Client: The target is DNA polymerase III subunits gamma and tau from Roseivivax marinus, possibly just one domain: MEFSVKEDVEGTQNEVFDALGDLEAIERAAMRRGVEISRTDPPGGPGEGSTWAVRFRYRGRMRDAEITLTEYAPPQRMACLAHSGGLDVRTVLDVVALSRTRTRIAADTVLMPRTLSARLLVQSLKLARSSITKRMKARSTEFARDLETRIRRAG

The starting binder is a nanobody, numbered sequentially along its chain: QVQLQESGGGLVQAGDSLRLSCAASGRTSSINIMGWFRQAPGKEREFVAASANPNLLLDSVKGRFTISRNNAKNTVYLQMNSLKPEDTAVYYCVAVVLYIDDDIFLFDADFYWGQGTQVTVSS

Predicted structure:
């Protein structure tokens, strides 16, 4: 099952990529929502091979995930792979310069179920595809607006 | 909470047909998907069918089994034709309730299971 969103933002390719790759800001946002998160970096520091152990409570259940940054190619591309509860999720972020001051963020996500329960979950999500797509677009639009604001404040 | 009740199991000969039914009660308006799993003696529970768009079927039963759902009755049916001894199992109904979070793209599911109905196919 696949999802795609794209958003055009004011900012240079480098500014947008740097904002998207601000790992500490991402971690702080997660912690504000009560997520336990820790990162392990490869030799040489944060980048390709960085891995997060994530743990959080959702609807009364403890959930955990492992997320790996599988590709880190500034200023154009990042990819990650998440493992949780029998479901693998791959996300690719492409950062495309439209002009000197405008940039497109394209996010492509693939859900890859590994267990029978995860297959049943993915089938349930397919029945809700229209609602999920609307929610994803609304969230991505809000994220893009916040990102533009952060870039302007830094500039 | 969702409760599931299966019916329609039994002992049949190879080549016969059976129709399983599973009626849901309780908070049935929240059910996203219904389906069937089976468990043969000494084996893991395996997926058989789910009422979806399109319907999903285990490869080994395609062309022999058909799944349908009556949403007004909150009931799912498994029509099993051309039964074989290897179809012998306890058949379990499942209902899936999906939760999707607006703030983060998070989703969760509750899985509700029936007590099972025995299907035995003699050669």
């Amino acid at each position: 099952m696949e999802f795609s969103v794209k958003e055009d933002v004011e900012g240079t390719q480098n500014e947008v990529f740097d904002a998207l790759g601000d790992l500490e800001a991402i971690e702080r946002a997660a912690m504000r929502r009560g997520v336990e998160i820790s990162r392990t970096d490869p030799p040489g520091g944060p980048g390709e091979g960085s891995t997060w152990a994530v743990r959080f409570r959702y609807r009364g259940r403890m959930r955990d995930a492992e997320i790996t940054l599988t590709e880190y190619a500034p200023p154009q591309r990042m990819a990650c792979l998440a493992h949780s509860g029998g479901l693998d999720v791959r996300t690719v972020l492409d950062v495309v310069a439209l002009s000197r001051t405008r940039t497109r963020i394209a996010a492509d996500t693939v859900l890859m179920p590994r267990t029978l329960s995860a297959r049943l979950l993915v089938q349930s999500l397919k029945l809700a595809r229209s609602s999920i797509t609307k929610r994803m677009k609304a969230r991505s639009t809000e994220f893009a607006r916040d990102l533009e604001t952060r870039i302007r404040r830094a500039g | 909470q969702v409760q599931l009740q299966e019916s329609g199991g039994g002992l049949v000969q190879a080549g016969d047909s059976l129709r399983l039914s599973c009626a849901a009660s309780g908070r049935t308006s929240s059910i996203n998907i219904m389906g069937w799993f089976r468990q043969a003696p000494g084996k893991e529970r395996e997926f058989v069918a789910a009422s979806a768009n399109p319907n999903l079927l285990l490869d080994s039963v395609k062309g022999r089994f058909t799944i349908s759902r009556n949403n007004a009755k909150n009931t799912v049916y498994l029509q099993m034709n051309s039964l074989k001894p290897e179809d012998t199992a306890v058949y379990y109904c499942v209902a899936v309730v999906l939760y999707i979070d607006d703030d983060i793209f998070l989703f969760d599911a509750d899985f509700y299971w029936g007590q099972g109905t025995q299907v035995t196919v003699s050669s």

How does it sit?

Consultant: The structures and binding outcomes here are all computer predictions, not measurements. The binder's CDR3 reaches across the target's helical residues from Ser117 to Arg139 and over to Phe56 and Tyr58 on a strand, forming salt bridges with nearby arginines. CDR1, CDR2 and framework Phe37 meet the target between Leu116 and Leu127.

Client: Take binder substitutions Asn53 to Tyr, Pro54 to Glu and Asp103 to Glu. Is that variant stronger or weaker?

Consultant: Stronger, by prediction, so it becomes the parent, the best design so far. In CDR2, Asn53 only grazes the target's Leu127, whereas Tyr53 packs against Leu127 and Lys126. Both Tyr53 and Glu54 gain backbone hydrogen bonds to the target's Gln123. In CDR3, Glu103 keeps the backbone bond to Arg139. Closer CDR2 contact may explain the gain, but no single substitution can be credited.

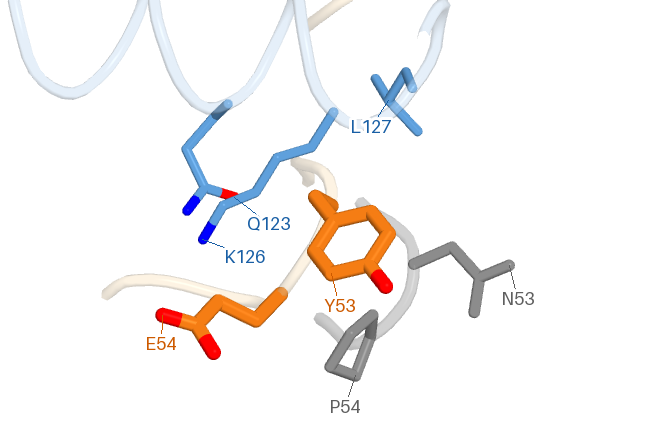
Asn53 to Tyr and Pro54 to Glu beside Gln123, Lys126 and Leu127, with old side chains gray, new ones orange and target residues blue. The close-ups each come from a single predicted structure, whose polar contacts are dashed; the text goes by what most predictions agree on, which may be fewer bonds.

Client: True or false: Val96 to Ser changes binding very little.

Consultant: False; predicted binding deteriorates, and the parent stays. Either side chain at this CDR3 position only brushes the target's Ser124, so the contacts don't explain the loss. Valine might help support the loop itself.

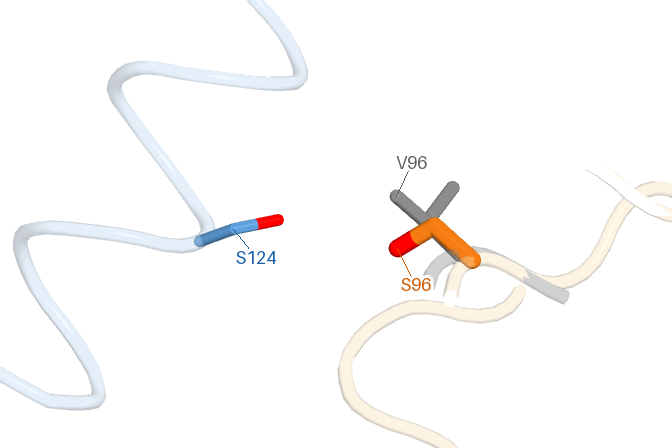
Val96 to Ser near the target's Ser124.

Client: Should Glu54 to His, Leu98 to His and Ile100 to Trp be avoided as a set?

Consultant: Yes, predicted binding drops sharply. In CDR3, His98 hydrogen-bonds to the target's Ser124 but gives up leucine's packing against Leu125, while Trp100 meets Ile132 and Arg135 as isoleucine does. Binder positions 53 and 54 both lose their backbone bonds to Gln123. A polar ring may suit the greasy Leu125 poorly, though the causes are entangled.

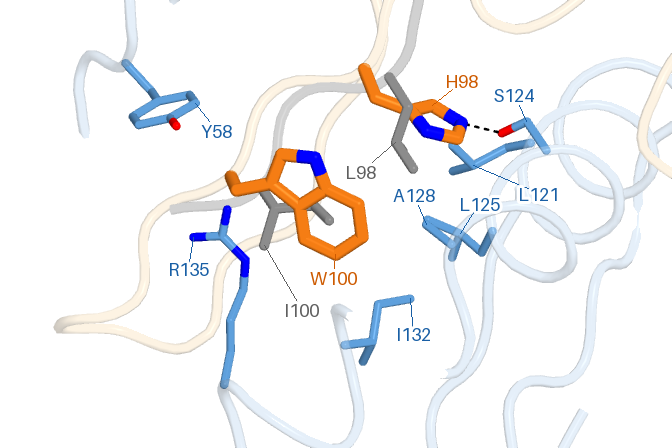
Leu98 to His and Ile100 to Trp among the target's Ser124, Leu125, Ile132 and Arg135.

Client: Would you expect Tyr53 to Asp with Leu106 to Val to help engagement?

Consultant: No, they should hinder it greatly. Asp53 abandons tyrosine's contacts with the target's Gln123, Lys126 and Leu127 and hydrogen-bonds to Ser130 and Ser131 instead. Val106 in CDR3 still touches Phe56 and Tyr58, but framework Phe37 loses the target's Leu116. Removing the ring may let the binder shift, although valine could also contribute.

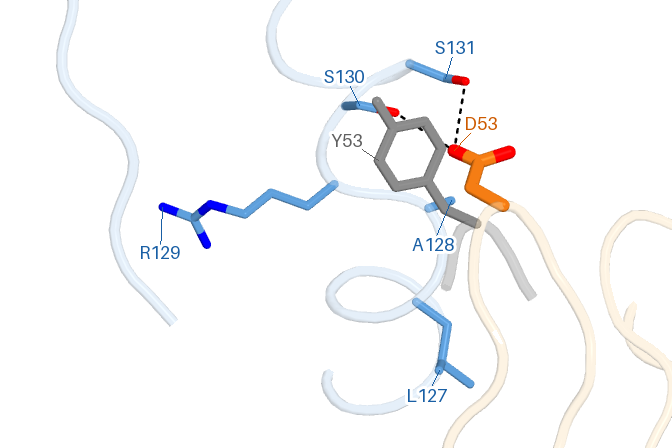
Tyr53 to Asp near the target's Leu127, Ser130 and Ser131, with the old binder overlaid on the new pose.

Client: Does Asn32 to Thr with Leu56 to Met make a stronger binder or a weaker one?

Consultant: A stronger one in the predictions, and this is the new parent. Thr32 in CDR1 keeps the packing against the target's Ser124 and adds a hydrogen bond to it. In CDR2, leucine touches only Gln123, while the longer, flexible Met56 also reaches Arg119 and Leu120. Either or both could be responsible.

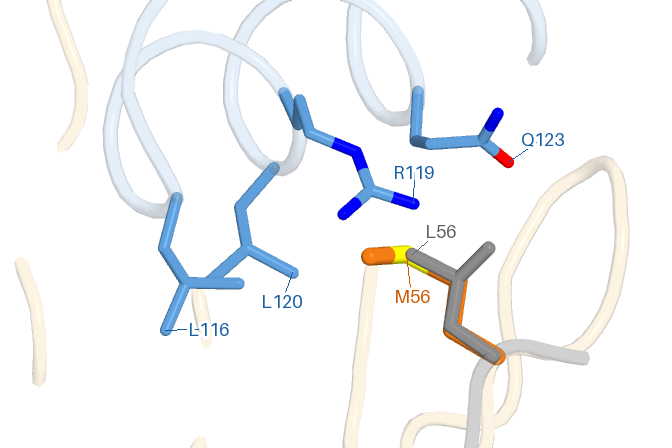
Leu56 to Met beside the target's Arg119, Leu120 and Gln123.

Client: True or false: Ala52 to Thr, Asp102 to Glu and Leu106 to Thr together make little difference.

Consultant: False; modelled binding deteriorates badly. Thr52 adds a hydrogen bond to the target's Gln123, but its CDR2 neighbors Tyr53 and Glu54 lose their backbone bonds there. Glu102 keeps the salt bridge to Arg135 and also touches Arg139. Thr106 still meets Phe56 and Tyr58, though it is smaller and more polar than leucine. Disturbed CDR2 bonding or a poorer match to those rings could each be costly.

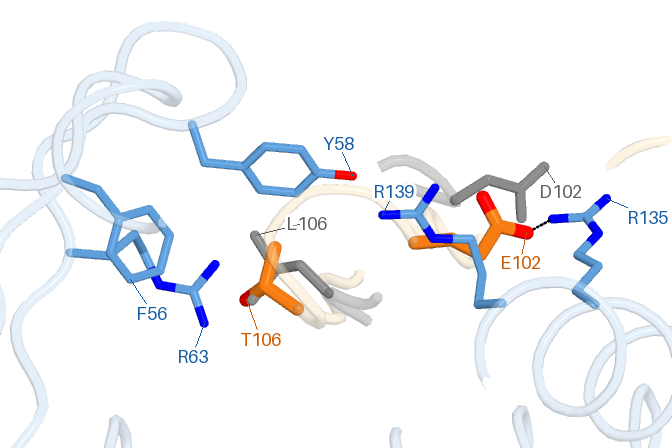
Leu106 to Thr and Asp102 to Glu with the target's Phe56, Tyr58, Arg135 and Arg139.

Client: Should Phe107 to Pro be avoided?

Consultant: No, it boosts predicted binding and is carried forward. Phenylalanine packs against the target's Leu125 and Ile132, and proline keeps only Leu125. However, binder Leu106 gains a backbone hydrogen bond to Tyr58, Glu103 gains one to Arg139, and Asp108 now packs against Arg59. Proline restricts the backbone, so it may hold CDR3 in a shape that serves its neighbors.

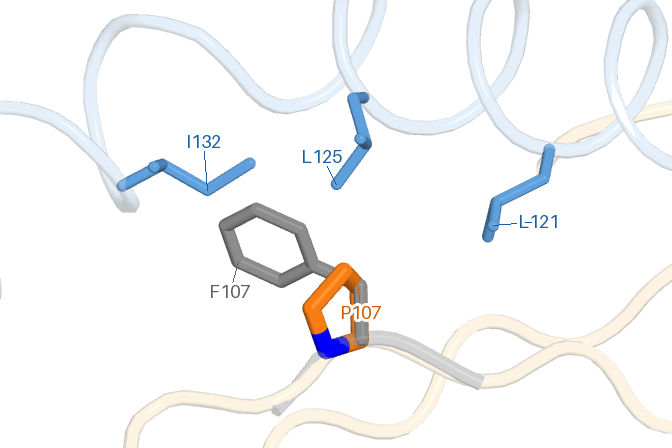
Phe107 to Pro near the target's Leu121, Leu125 and Ile132.

Client: Would you expect Ile100 to Val to help?

Consultant: No, predicted engagement seems unaffected, so Ile100 stays. Both branched side chains pack against the target's Ile132 and Arg135, and the backbone bond to Arg135 persists. Isoleucine's extra carbon appears dispensable.

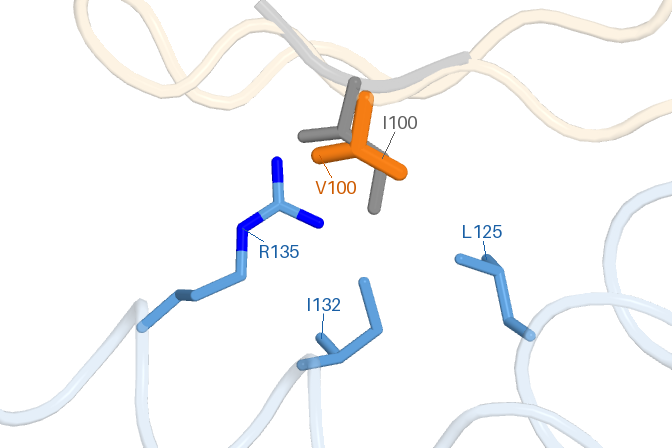
Ile100 to Val beside the target's Ile132 and Arg135.

Client: Is the variant with Leu98 to Ile and Tyr99 to Asp stronger or weaker?

Consultant: Much weaker, as modelled. Ile98 retains the target's Ser124 and Leu125. Asp99 replaces tyrosine's packing against Tyr58 with a hydrogen bond and forms a salt bridge with Arg59, while binder Asp108 loses its own bridge to that arginine. The two acids may compete for one partner, though isoleucine's different branching could matter too.

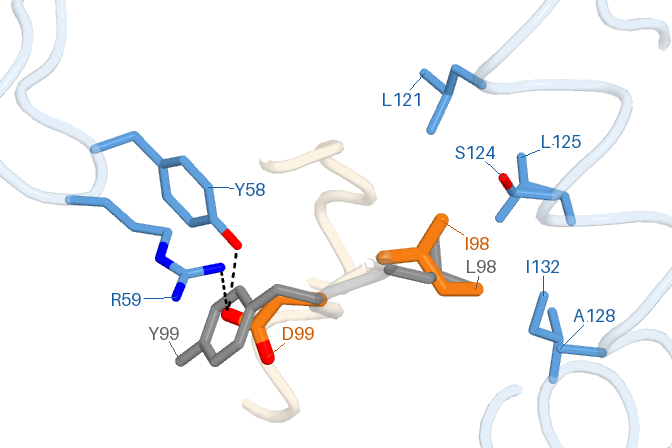
Leu98 to Ile and Tyr99 to Asp with the target's Tyr58, Arg59, Ser124 and Leu125.

Client: True or false: Phe111 to Leu changes binding very little.

Consultant: True, by prediction, and the parent is unchanged. Phe111, late in CDR3, rests against the target's Leu120, whereas leucine makes no lasting contact. That packing apparently contributes little.

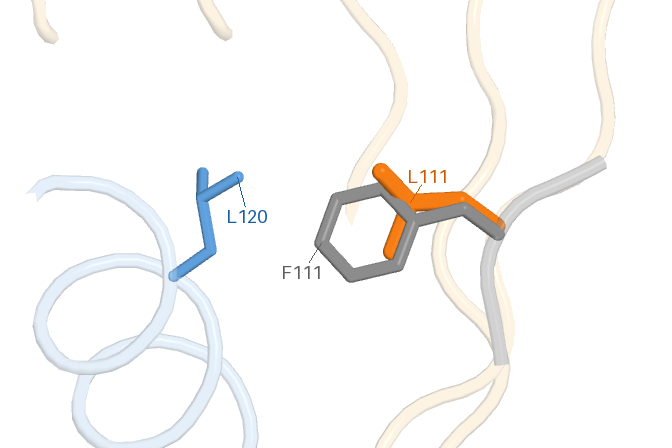
Phe111 to Leu near the target's Leu120.

Client: Should Ala109 to Leu be avoided?

Consultant: No, it raises predicted binding and joins the parent. Alanine in CDR3 scarcely reaches the target's Leu121, but leucine packs against both Leu120 and Leu121. Binder Pro107 also picks up Leu121, although Tyr99 loses Tyr58. The larger nonpolar side chain probably covers a hydrophobic patch that alanine leaves underfilled.

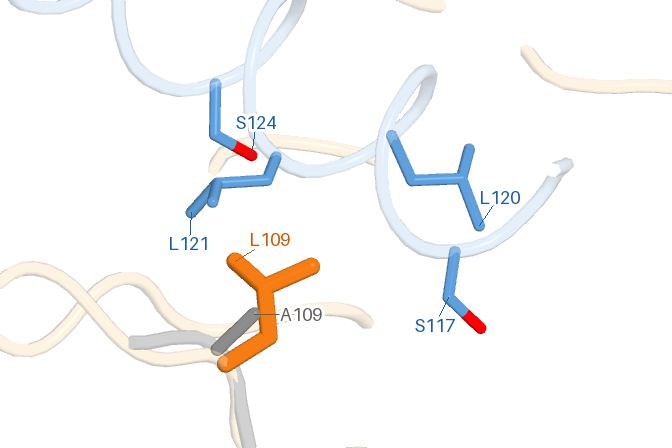
Ala109 to Leu beside the target's Leu120 and Leu121.

Client: Would you expect Glu54 to Asp, Phe105 to Leu and Asp110 to Glu to help?

Consultant: No, computed engagement is about the same, so none is kept. Asp54 adds another hydrogen bond to the target's Gln123 and a salt bridge to Lys126. In CDR3, Leu105 keeps Arg135 and Met136 while trading Ile132 for Arg139, and Glu110 preserves the bridge to Arg59. Binder Ile104 and Asp108 lose their packing against Tyr58, so gains and losses may cancel.

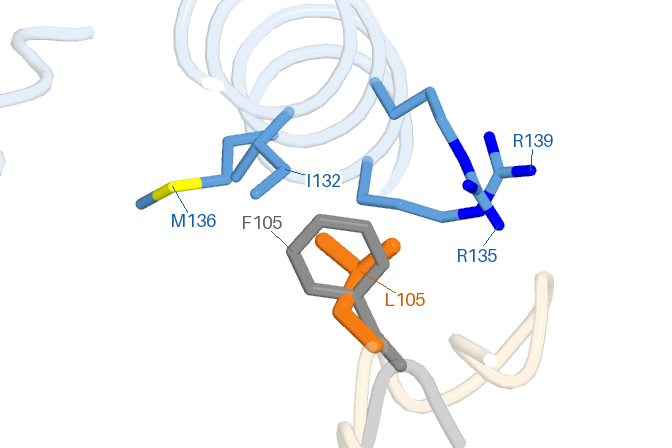
Phe105 to Leu among the target's Ile132, Arg135, Met136 and Arg139.

Client: Do Ala52 to Ser, Phe105 to Leu and Phe111 to Met give a stronger binder or a weaker one?

Consultant: Neither; it is predicted to bind equivalently, and the parent stands. Ser52 adds a hydrogen bond to the target's Gln123, while binder Met56 loses contact with that residue. Leu105 again swaps Ile132 for Arg139, and Met111 only skims Leu120. Neither aromatic ring looks essential.

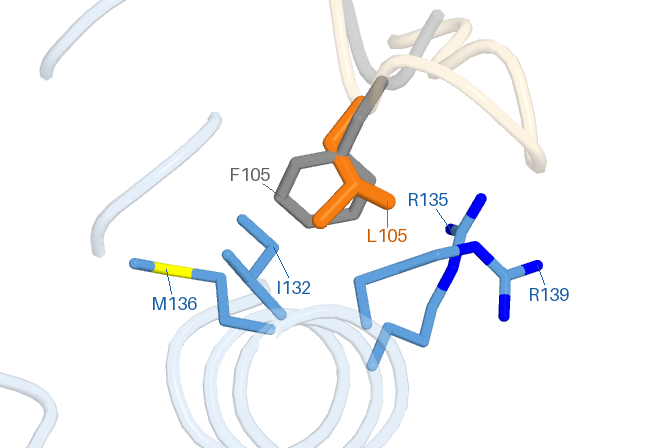
Phe105 to Leu in this variant, with the target's Ile132, Arg135, Met136 and Arg139.

Client: True or false: Tyr53 to Phe has little effect.

Consultant: True in the predictions, so tyrosine stays. Phenylalanine keeps the packing against the target's Lys126 and Leu127 and the backbone bond to Gln123. This suggests that the ring suffices without the hydroxyl.

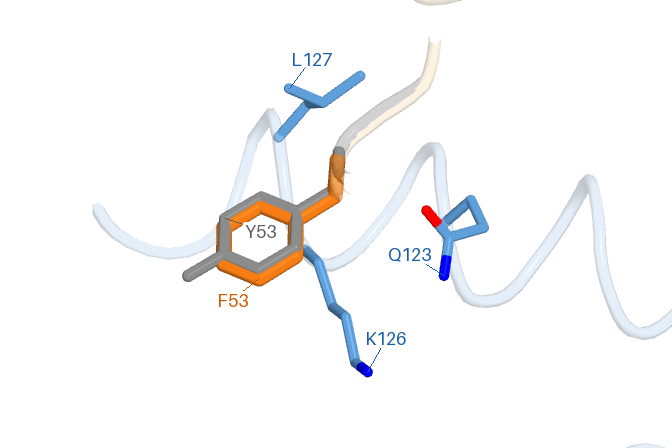
Tyr53 to Phe beside the target's Gln123, Lys126 and Leu127.

Client: Should Glu54 to His, on its own, be avoided?

Consultant: Not necessarily; it is predicted to be neutral, and Glu54 remains. Histidine keeps the backbone bond to the target's Gln123, so the negative charge seems unnecessary. That points toward positions 98 and 100 as the trouble in the earlier His54 variant, although the parent has since changed.

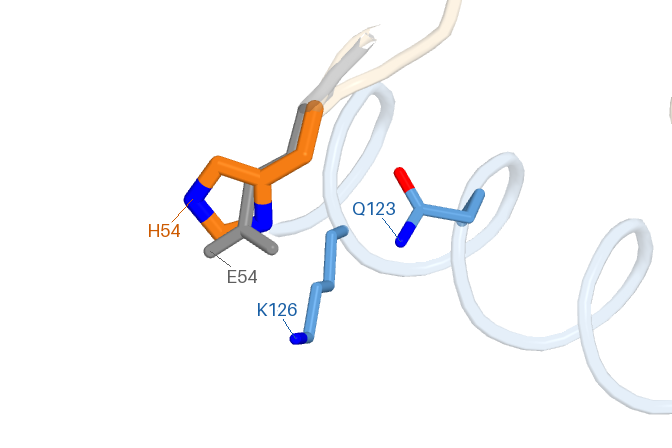
Glu54 to His near the target's Gln123 and Lys126.

Client: Would you expect Leu98 to Phe, Tyr99 to Phe and Leu106 to Phe to help?

Consultant: No, they should hinder engagement. Phe98 adds the target's Leu121, Ala128 and Ile132 to leucine's contacts, and Phe99 still meets Arg59. Phe106 reaches Arg63 but loses the backbone bond to Tyr58. Binder Pro107 also loses Leu125, and Asp108 stops packing against Arg59. The bulkier rings may crowd the loop, though no one substitution can be blamed.

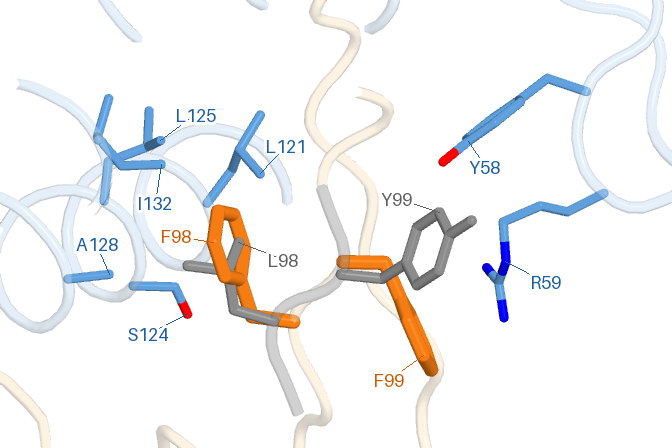
Leu98 to Phe and Tyr99 to Phe with the target's Arg59, Leu121, Leu125, Ala128 and Ile132.

Client: Which design comes out best overall?

Consultant: The parent carrying Thr32, Tyr53, Glu54, Met56, Glu103, Pro107 and Leu109, which is predicted to bind far better than the starting design.

Its sequence is: QVQLQESGGGLVQAGDSLRLSCAASGRTSSITIMGWFRQAPGKEREFVAASAYENMLLDSVKGRFTISRNNAKNTVYLQMNSLKPEDTAVYYCVAVVLYIDDEIFLPDLDFYWGQGTQVTVSS

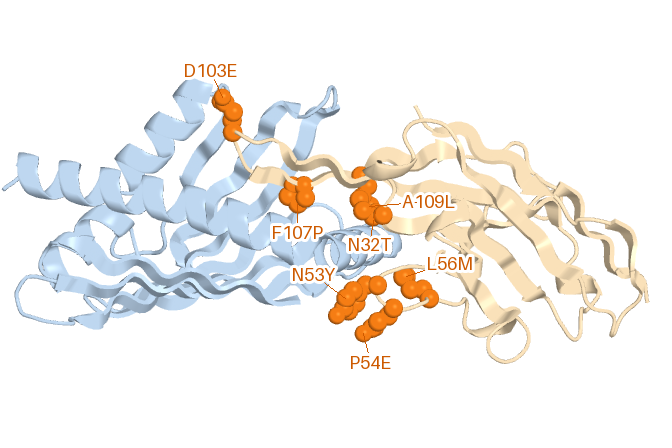
The final complex, with the target pale blue, the binder pale orange and side chains that differ from the start as orange spheres.

Client: So what does this target want from a binder?

Consultant: The predictions favor nonpolar cover for its helical Leu120, Leu121 and Leu125, supplied by binder Leu109, Pro107 and Leu98, with Pro107 probably also shaping CDR3. Leu109 and Pro107 each improve predicted binding alone. Along the same helix, the favored design has an aromatic ring at binder position 53, backbone bonds from 53 and 54 to the target's Gln123, a small hydrogen-bonding Thr32 and a flexible Met56.

Elsewhere, binder Leu106 lies against the target's Phe56 and Tyr58, and acids at 102, 103, 108 and 110 pair with target arginines. Binder positions 54 and 111 look tolerant, 100 accepts isoleucine or valine, and 105 appears to accept leucine.

The predictions argue against serine at binder position 96 and for caution over aspartate at 53 or replacing Leu98, Tyr99 or Leu106, though those were changed only in combinations. They also discourage adding a hydrogen bond or bulk at the expense of contacts that neighboring residues already make.